Scientist: The target is the lysozyme inhibitor LprI-like N-terminal domain-containing protein from Novosphingobium sp. KN65.2: MRAKNLGILGKVNPMAEPMTNYEMKVAQGEQLAVAETQLQSVLTDLESELSSLEIEALRQVQSQWRAYRDGLRNFAMRRYDGGTNASLAGIAAALQETRRRTNELLQEISDRTIERRP

The starting design is a 69-residue minibinder: DLDRALREILERLADAGPRPIARSVRRLRREGVPVSAAADAVRFMVADQPGVSPELERAVQRLAEEARR

Here is the predicted structure of the unmutated complex.
Amino acid sequence: MRAKNLGILGKVNPMAEPMTNYEMKVAQGEQLAVAETQLQSVLTDLESELSSLEIEALRQVQSQWRAYRDGLRNFAMRRYDGGTNASLAGIAAALQETRRRTNELLQEISDRTIERRP
Amino acid sequence: DLDRALREILERLADAGPRPIARSVRRLRREGVPVSAAADAVRFMVADQPGVSPELERAVQRLAEEARR
């Protein structure tokens, strides 16, 4: 069963002061730190299945991927006239891509497990 | 070494940085987030942020970029 009534469960006090873009930026930055930690864990798991040469190749891919993620952040910022809206959009893009990459690597681990089936 | 430099800059932010960032850094440390992951996230938090000195912003960017190599 999906969580269809998130509105009820996530209802906020309408009289509460809304988060500023600065506070949202920091909150999304925290989510990015958690996502990066998960990514590092998945990379460690994948590397445990790789040869030294494969590990070196993967690390080169990750270096290029980090530049790509920074580029996605910068591109997302361009949709706005600068300021806190641009910064928030950039962090959101970086966060989304970090999660996407983690799932991609989890799929790689899964594919390798399937290929090893007797 | 790089891990020590990262820990030091994060500690400076936790002690003397703007309140929302300082609180965030303390929470990340409490939750056991690796310093490299925290620095990566904090780099985005401080980028172009009013209330963060340009000197501190540059220090975080340099160290986080170094950690990504």

Where does it sit?

Colleague: On a helical face of the target that includes Y22, nonpolar L32, A33 and I91, acidic E30, E36 and D70, and basic R66, R69 and R73. The binder meets it mainly with helices 2 and 3. All the structures and effects on binding are computed predictions, not measurements.

Scientist: The starting design is our reference, and the changes are all in the binder. What about R to T at position 27 with M to F at 45?

Colleague: The modelled interface deteriorates sharply, and the binder has no reliable placement. R27 only grazes target E30, but M45, in helix 3, lies against target V26, G29 and E30 and makes a backbone hydrogen bond to K25. A rigid ring may fit poorly there, though neither change is isolated.

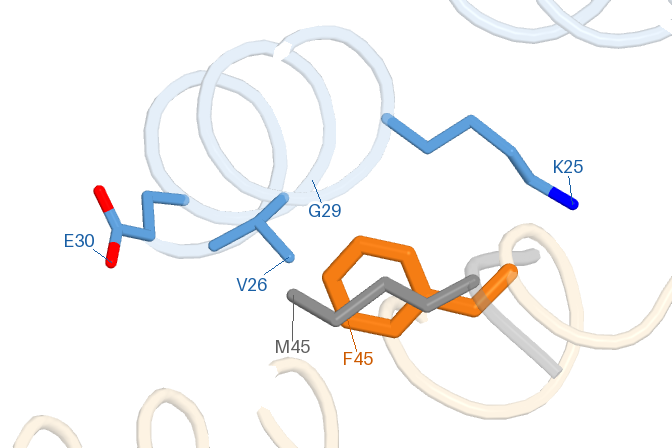
M to F at position 45 near target K25, V26, G29 and E30, with the old side chain gray, the new one orange and target residues blue. Only one of the repeated predictions is pictured each time, with dashes for its possible hydrogen bonds; the text goes by what most predictions agree on, which may be fewer bonds.

Scientist: And I to S at position 21?

Colleague: Computed binding goes down. I21, in helix 2, rests against target Y22, whereas serine merely brushes Y22 and V26. The aromatic ring probably favors a larger, nonpolar partner.

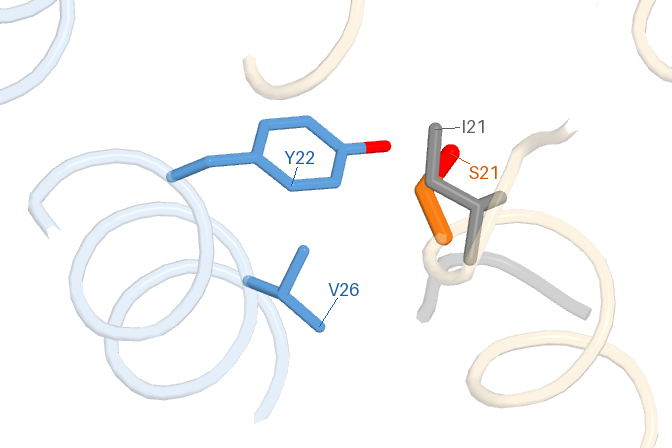
I to S at position 21, with target Y22 and V26.

Scientist: What happens with R to E at position 62 and R to Y at 68?

Colleague: The modelled interface improves, and this variant becomes the reference. Both lie in helix 4, where position 62 has no lasting target contact either way. R68 forms a salt bridge with target D70 but also sits against positively charged R66. Tyrosine gives up the bridge, lies against R66 and E36, and hydrogen-bonds to E36 and Q40. That plausibly explains the gain, although E62 could contribute.

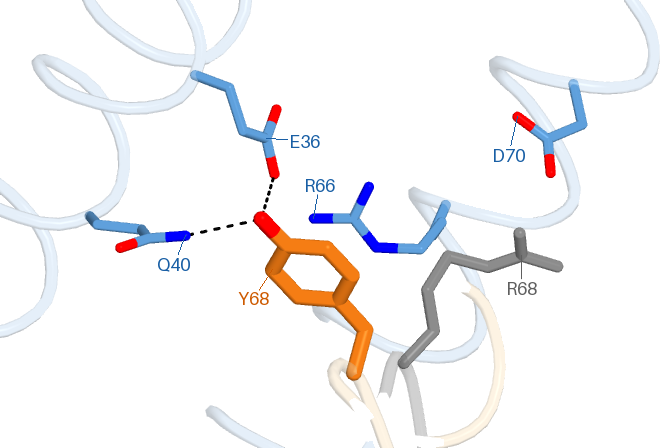
R to Y at position 68, with target E36, Q40, R66 and D70.

Scientist: How about P to L at position 20 with F to K at 44?

Colleague: That is expected to hurt badly, and no dependable bound arrangement emerges. In the reference, P20 touches target Y22, and F44 in helix 3 nestles against target L32, R73 and I91. Lysine would bring positive charge among nonpolar groups and an arginine, a likely penalty, but losing the proline may matter too.

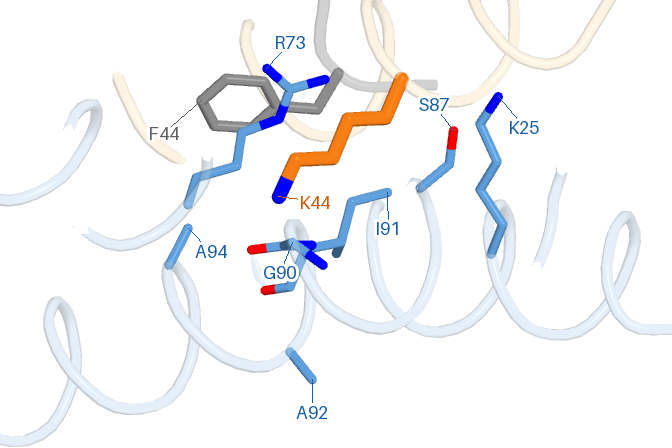
F to K at position 44, laid onto the reference pose, with target K25, R73, S87, G90, I91, A92 and A94.

Scientist: Suppose we take A to I at position 41 and F to M at 44?

Colleague: Computed binding drops steeply. I41 meets target G29, L32 and A33, as alanine does, and M44 keeps the phenylalanine's partners while adding A94. Binder S24 and R27 lose packing against target E30. Perhaps the bulkier isoleucine nudges the helices apart, or methionine fills the ring's space less well.

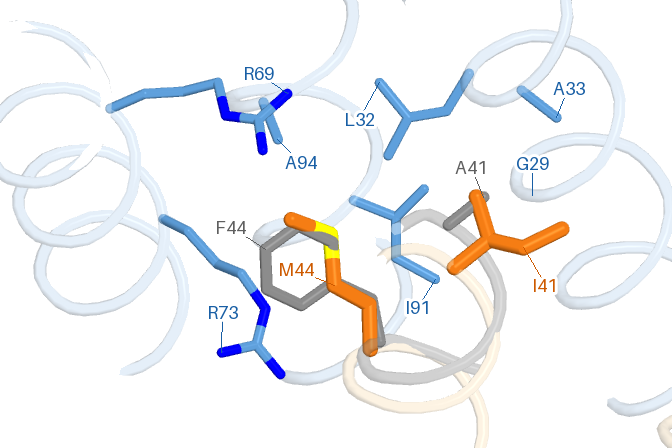
A to I at position 41 and F to M at 44, with target G29, L32, A33, R69, R73, I91 and A94.

Scientist: What of I to G at position 21 with D to A at 40?

Colleague: The modelled interface deteriorates. Glycine gives up most of the contact with target Y22. D40, in helix 3, forms salt bridges with target R66 and R69, while alanine only touches E36. Either loss could be responsible, and a new bridge from binder D48 to target R73 does not make up the difference.

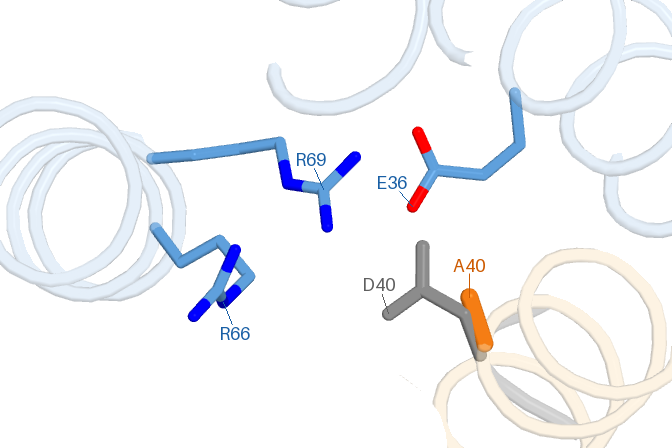
D to A at position 40, with target E36, R66 and R69.

Scientist: And A to Y at position 37 alone?

Colleague: Computed binding falls a long way. A37, in helix 3, sits against target E36. Tyrosine also reaches T37 and hydrogen-bonds to Q40, but binder S36 loses its own bond to Q40, and binder R27 and L28 lose packing. The ring seems to make its contacts at the expense of the surrounding fit.

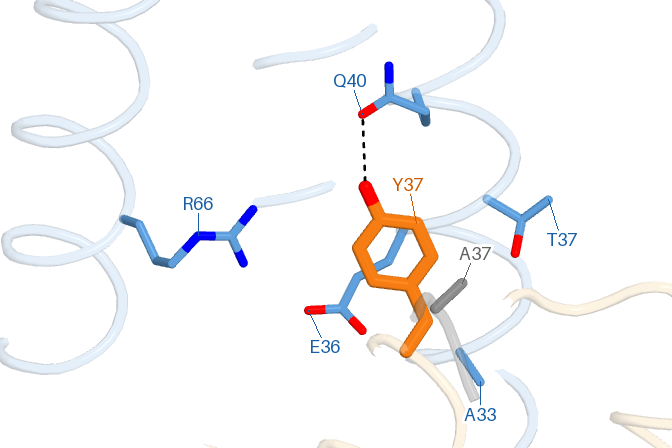
A to Y at position 37, with target A33, E36, T37, Q40 and R66.

Scientist: What does A to H at position 41 do?

Colleague: It is expected to hurt greatly, leaving the binder's position uncertain. The alanine's methyl group faces target G29, L32 and A33. With glycine and alanine opposite, the helices can approach closely, probably too closely for a polar ring.

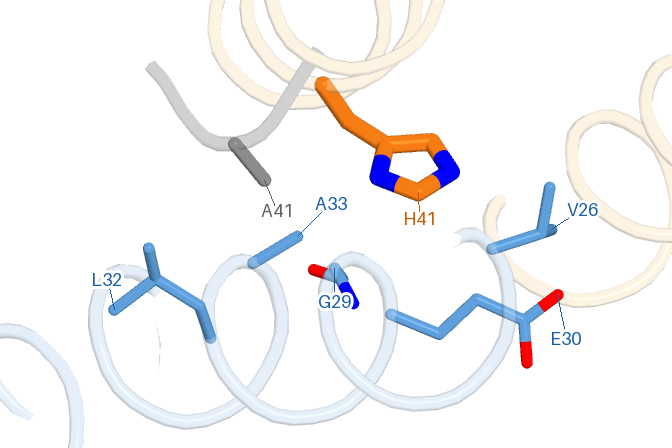
A to H at position 41, with target V26, G29, E30, L32 and A33.

Scientist: How does V to T at position 33 with F to W at 44 fare?

Colleague: Computed binding goes down. Binder position 33, in a loop, only skims target A33 and T37 with either residue. Tryptophan keeps target R73 and I91 but trades L32 for D70. I suspect the larger ring sits less snugly on the nonpolar patch, though the threonine's part is unknown.

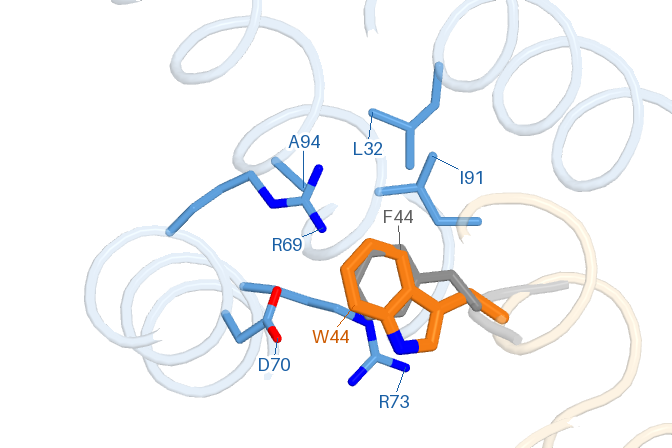
F to W at position 44, with target L32, R69, D70, R73, I91 and A94.

Scientist: And R to H at position 27 with A to V at 41?

Colleague: This pair is expected to hurt. In the current reference, R27 in helix 2 has a salt bridge with target E30, and the shorter, mostly neutral histidine holds no steady contact. Valine retains target G29, L32 and A33 but needs more room. The lost bridge, crowding or both could explain it.

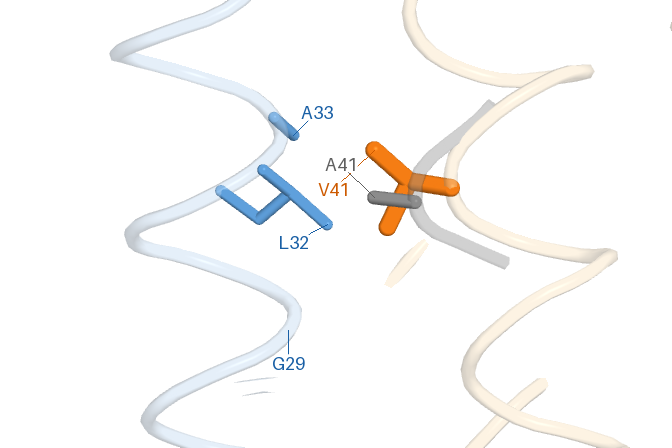
A to V at position 41, with target G29, L32 and A33.

Scientist: What about A to S at position 37?

Colleague: The modelled interface deteriorates severely. Serine makes only glancing contact with target A33, E36, T37 and Q40. Binder S36 loses its hydrogen bond to Q40, and binder Y68 loses its hold on E36. Since tyrosine also fares badly, this spot appears to suit a side chain both small and nonpolar.

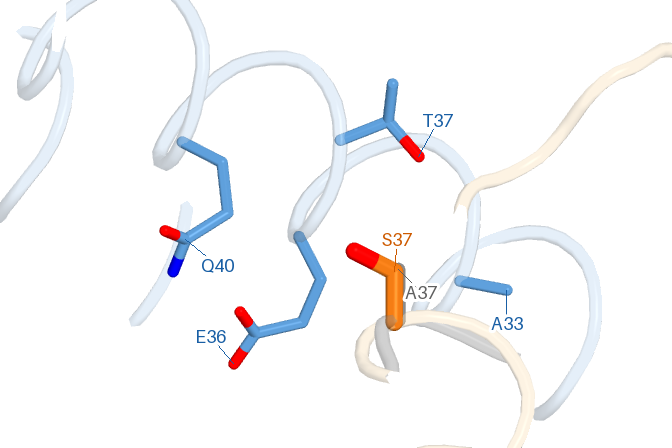
A to S at position 37, with target A33, E36, T37 and Q40.

Scientist: And D to N at position 40?

Colleague: Computed binding goes down heavily. Asparagine replaces the repulsion from target E36 with a hydrogen bond, but forfeits the salt bridges to R66 and R69. As the shape hardly differs, the negative charge looks important. The contacts don't explain why the earlier variant with alanine here suffers less.

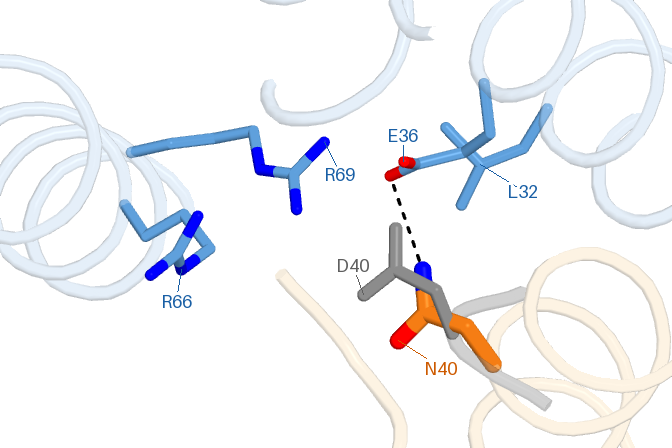
D to N at position 40, with target L32, E36, R66 and R69.

Scientist: What comes of P to T at position 34 with A to R at 41?

Colleague: The modelled interface deteriorates drastically, with no trustworthy docking. P34, in the loop before helix 3, normally touches target T37. Arginine would have to fit where alanine meets target G29, L32 and A33. Crowding agrees with the other variants at 41, though the loop change may add to it.

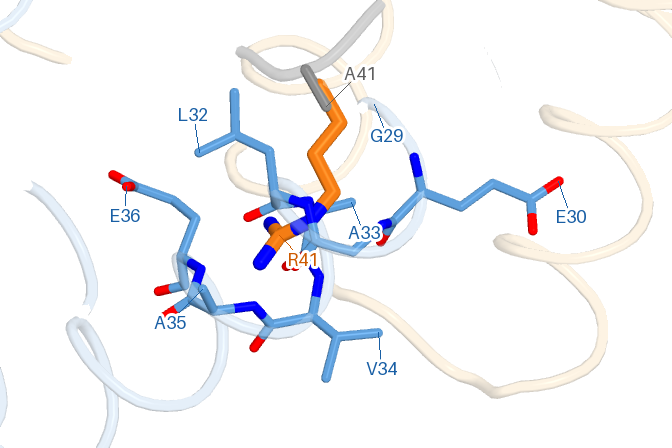
A to R at position 41, laid onto the reference pose, with target G29, E30, Q31, L32, A33, V34, A35 and E36.

Scientist: And P to W at position 20?

Colleague: It is expected to hurt a great deal. Tryptophan extends this helix 2 contact from target Y22 to K25 and V26. However, binder I21 loses Y22, and binder D40 loses its bridge to target R66. The large ring may displace its neighbor and shift the binder.

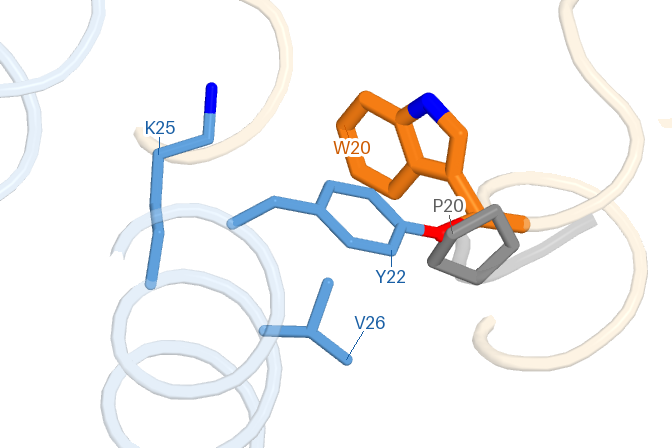
P to W at position 20, with target Y22, K25 and V26.

Scientist: How about S to H at position 36 with R to V at 43?

Colleague: Computed binding plunges, and the binder finds no convincing position. In helix 3, S36 hydrogen-bonds to target Q40, and R43 pairs with target D70 despite the nearby R66 and R69. Valine cannot make that salt bridge, and histidine may be too large for the serine's role. Their effects can't be separated.

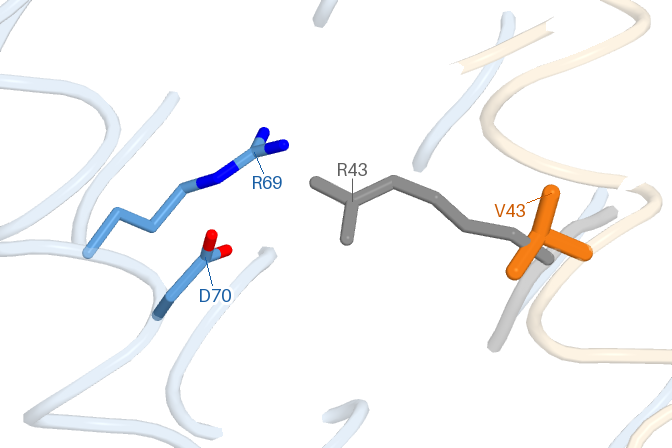
R to V at position 43, with target R69 and D70.

Scientist: What about S to L at position 24?

Colleague: The modelled interface deteriorates. S24, in helix 2, hydrogen-bonds to target E30, while leucine can only lean on G29 and E30. Binder R19 and R23 gain contacts, but I21 loses target Y22, F44 loses I91, and M45 loses its backbone bond to K25. A small hydrogen-bond donor seems to suit this spot better.

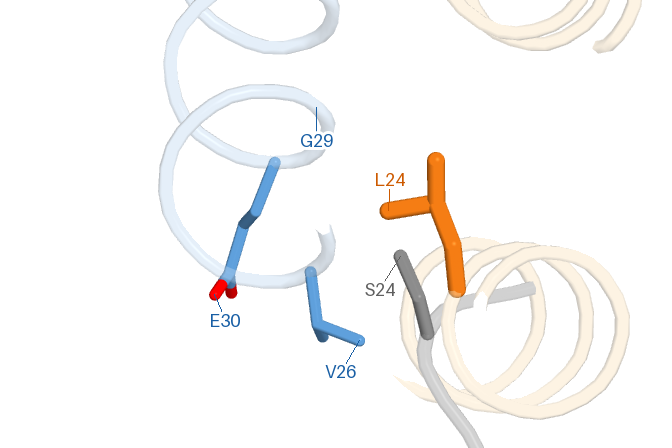
S to L at position 24, with target V26, G29 and E30.

Scientist: And D to E at position 40?

Colleague: Computed binding goes up, so this variant is the new reference. Glutamate keeps both salt bridges, to target R66 and R69, and remains near E36. Binder A37 gains target T37, and F44 gains R69 and A94. The extra methylene may let the charges pair while helix 3 settles more comfortably.

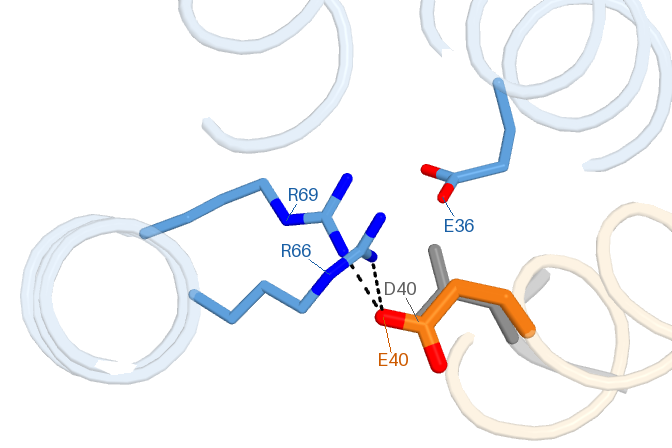
D to E at position 40, with target E36, R66 and R69.

Scientist: What about S to D at position 24 with M to L at 45?

Colleague: Together they are expected to hurt considerably. Aspartate loses the hydrogen bond to target E30 and sets a like charge beside it. Leucine keeps the backbone bond to target K25 and touches K25 and G29, but no longer V26 or E30. Binder F44 also loses target I91. Both repulsion and poorer packing are plausible causes.

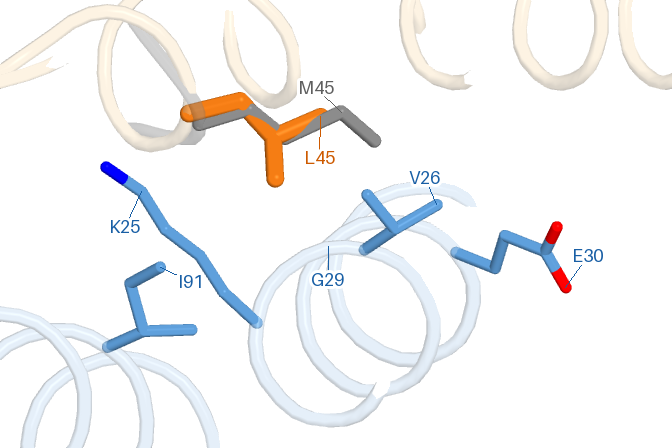
M to L at position 45, with target K25, V26, G29, E30 and I91.

Scientist: Which design comes out best overall?

Colleague: The one carrying R to E at position 62, R to Y at 68 and D to E at 40. Its modelled interface is confident and greatly improved over the start: DLDRALREILERLADAGPRPIARSVRRLRREGVPVSAAAEAVRFMVADQPGVSPELERAVQELAEEAYR

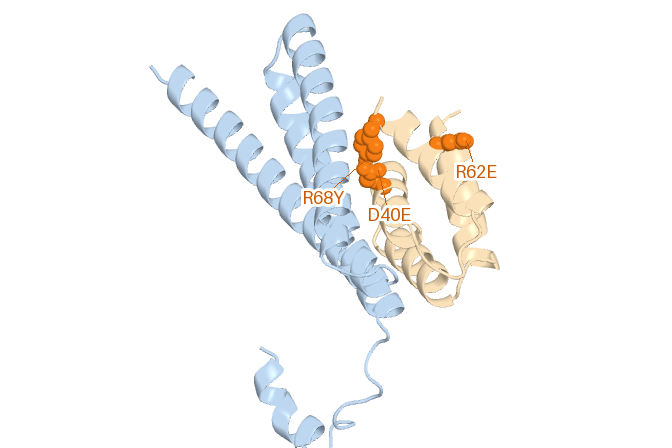
The final complex, with the target pale blue, the binder pale orange and side chains that differ from the start as orange spheres.

Scientist: So what does this target want from a binder?

Colleague: The predictions favor a close-fitting helix 3, with alanines at binder positions 37 and 41 and an acid at 40, preferably glutamate, facing target R66 and R69. They favor compact P20 and nonpolar I21 against target Y22, and a small hydrogen-bond donor at 24 for target E30.

With less certainty, because these positions only change in pairs, they favor F44 on target L32 and I91, M45 across V26 and G29, Y68 and S36 bonding to Q40, and R27 and R43 pairing with E30 and D70.

They disfavor bulk at binder positions 20, 24, 37 and 41, serine at 21 or 37, and a neutral residue at 40. Extra contacts from a larger side chain count for little in these predictions when its neighbors lose theirs.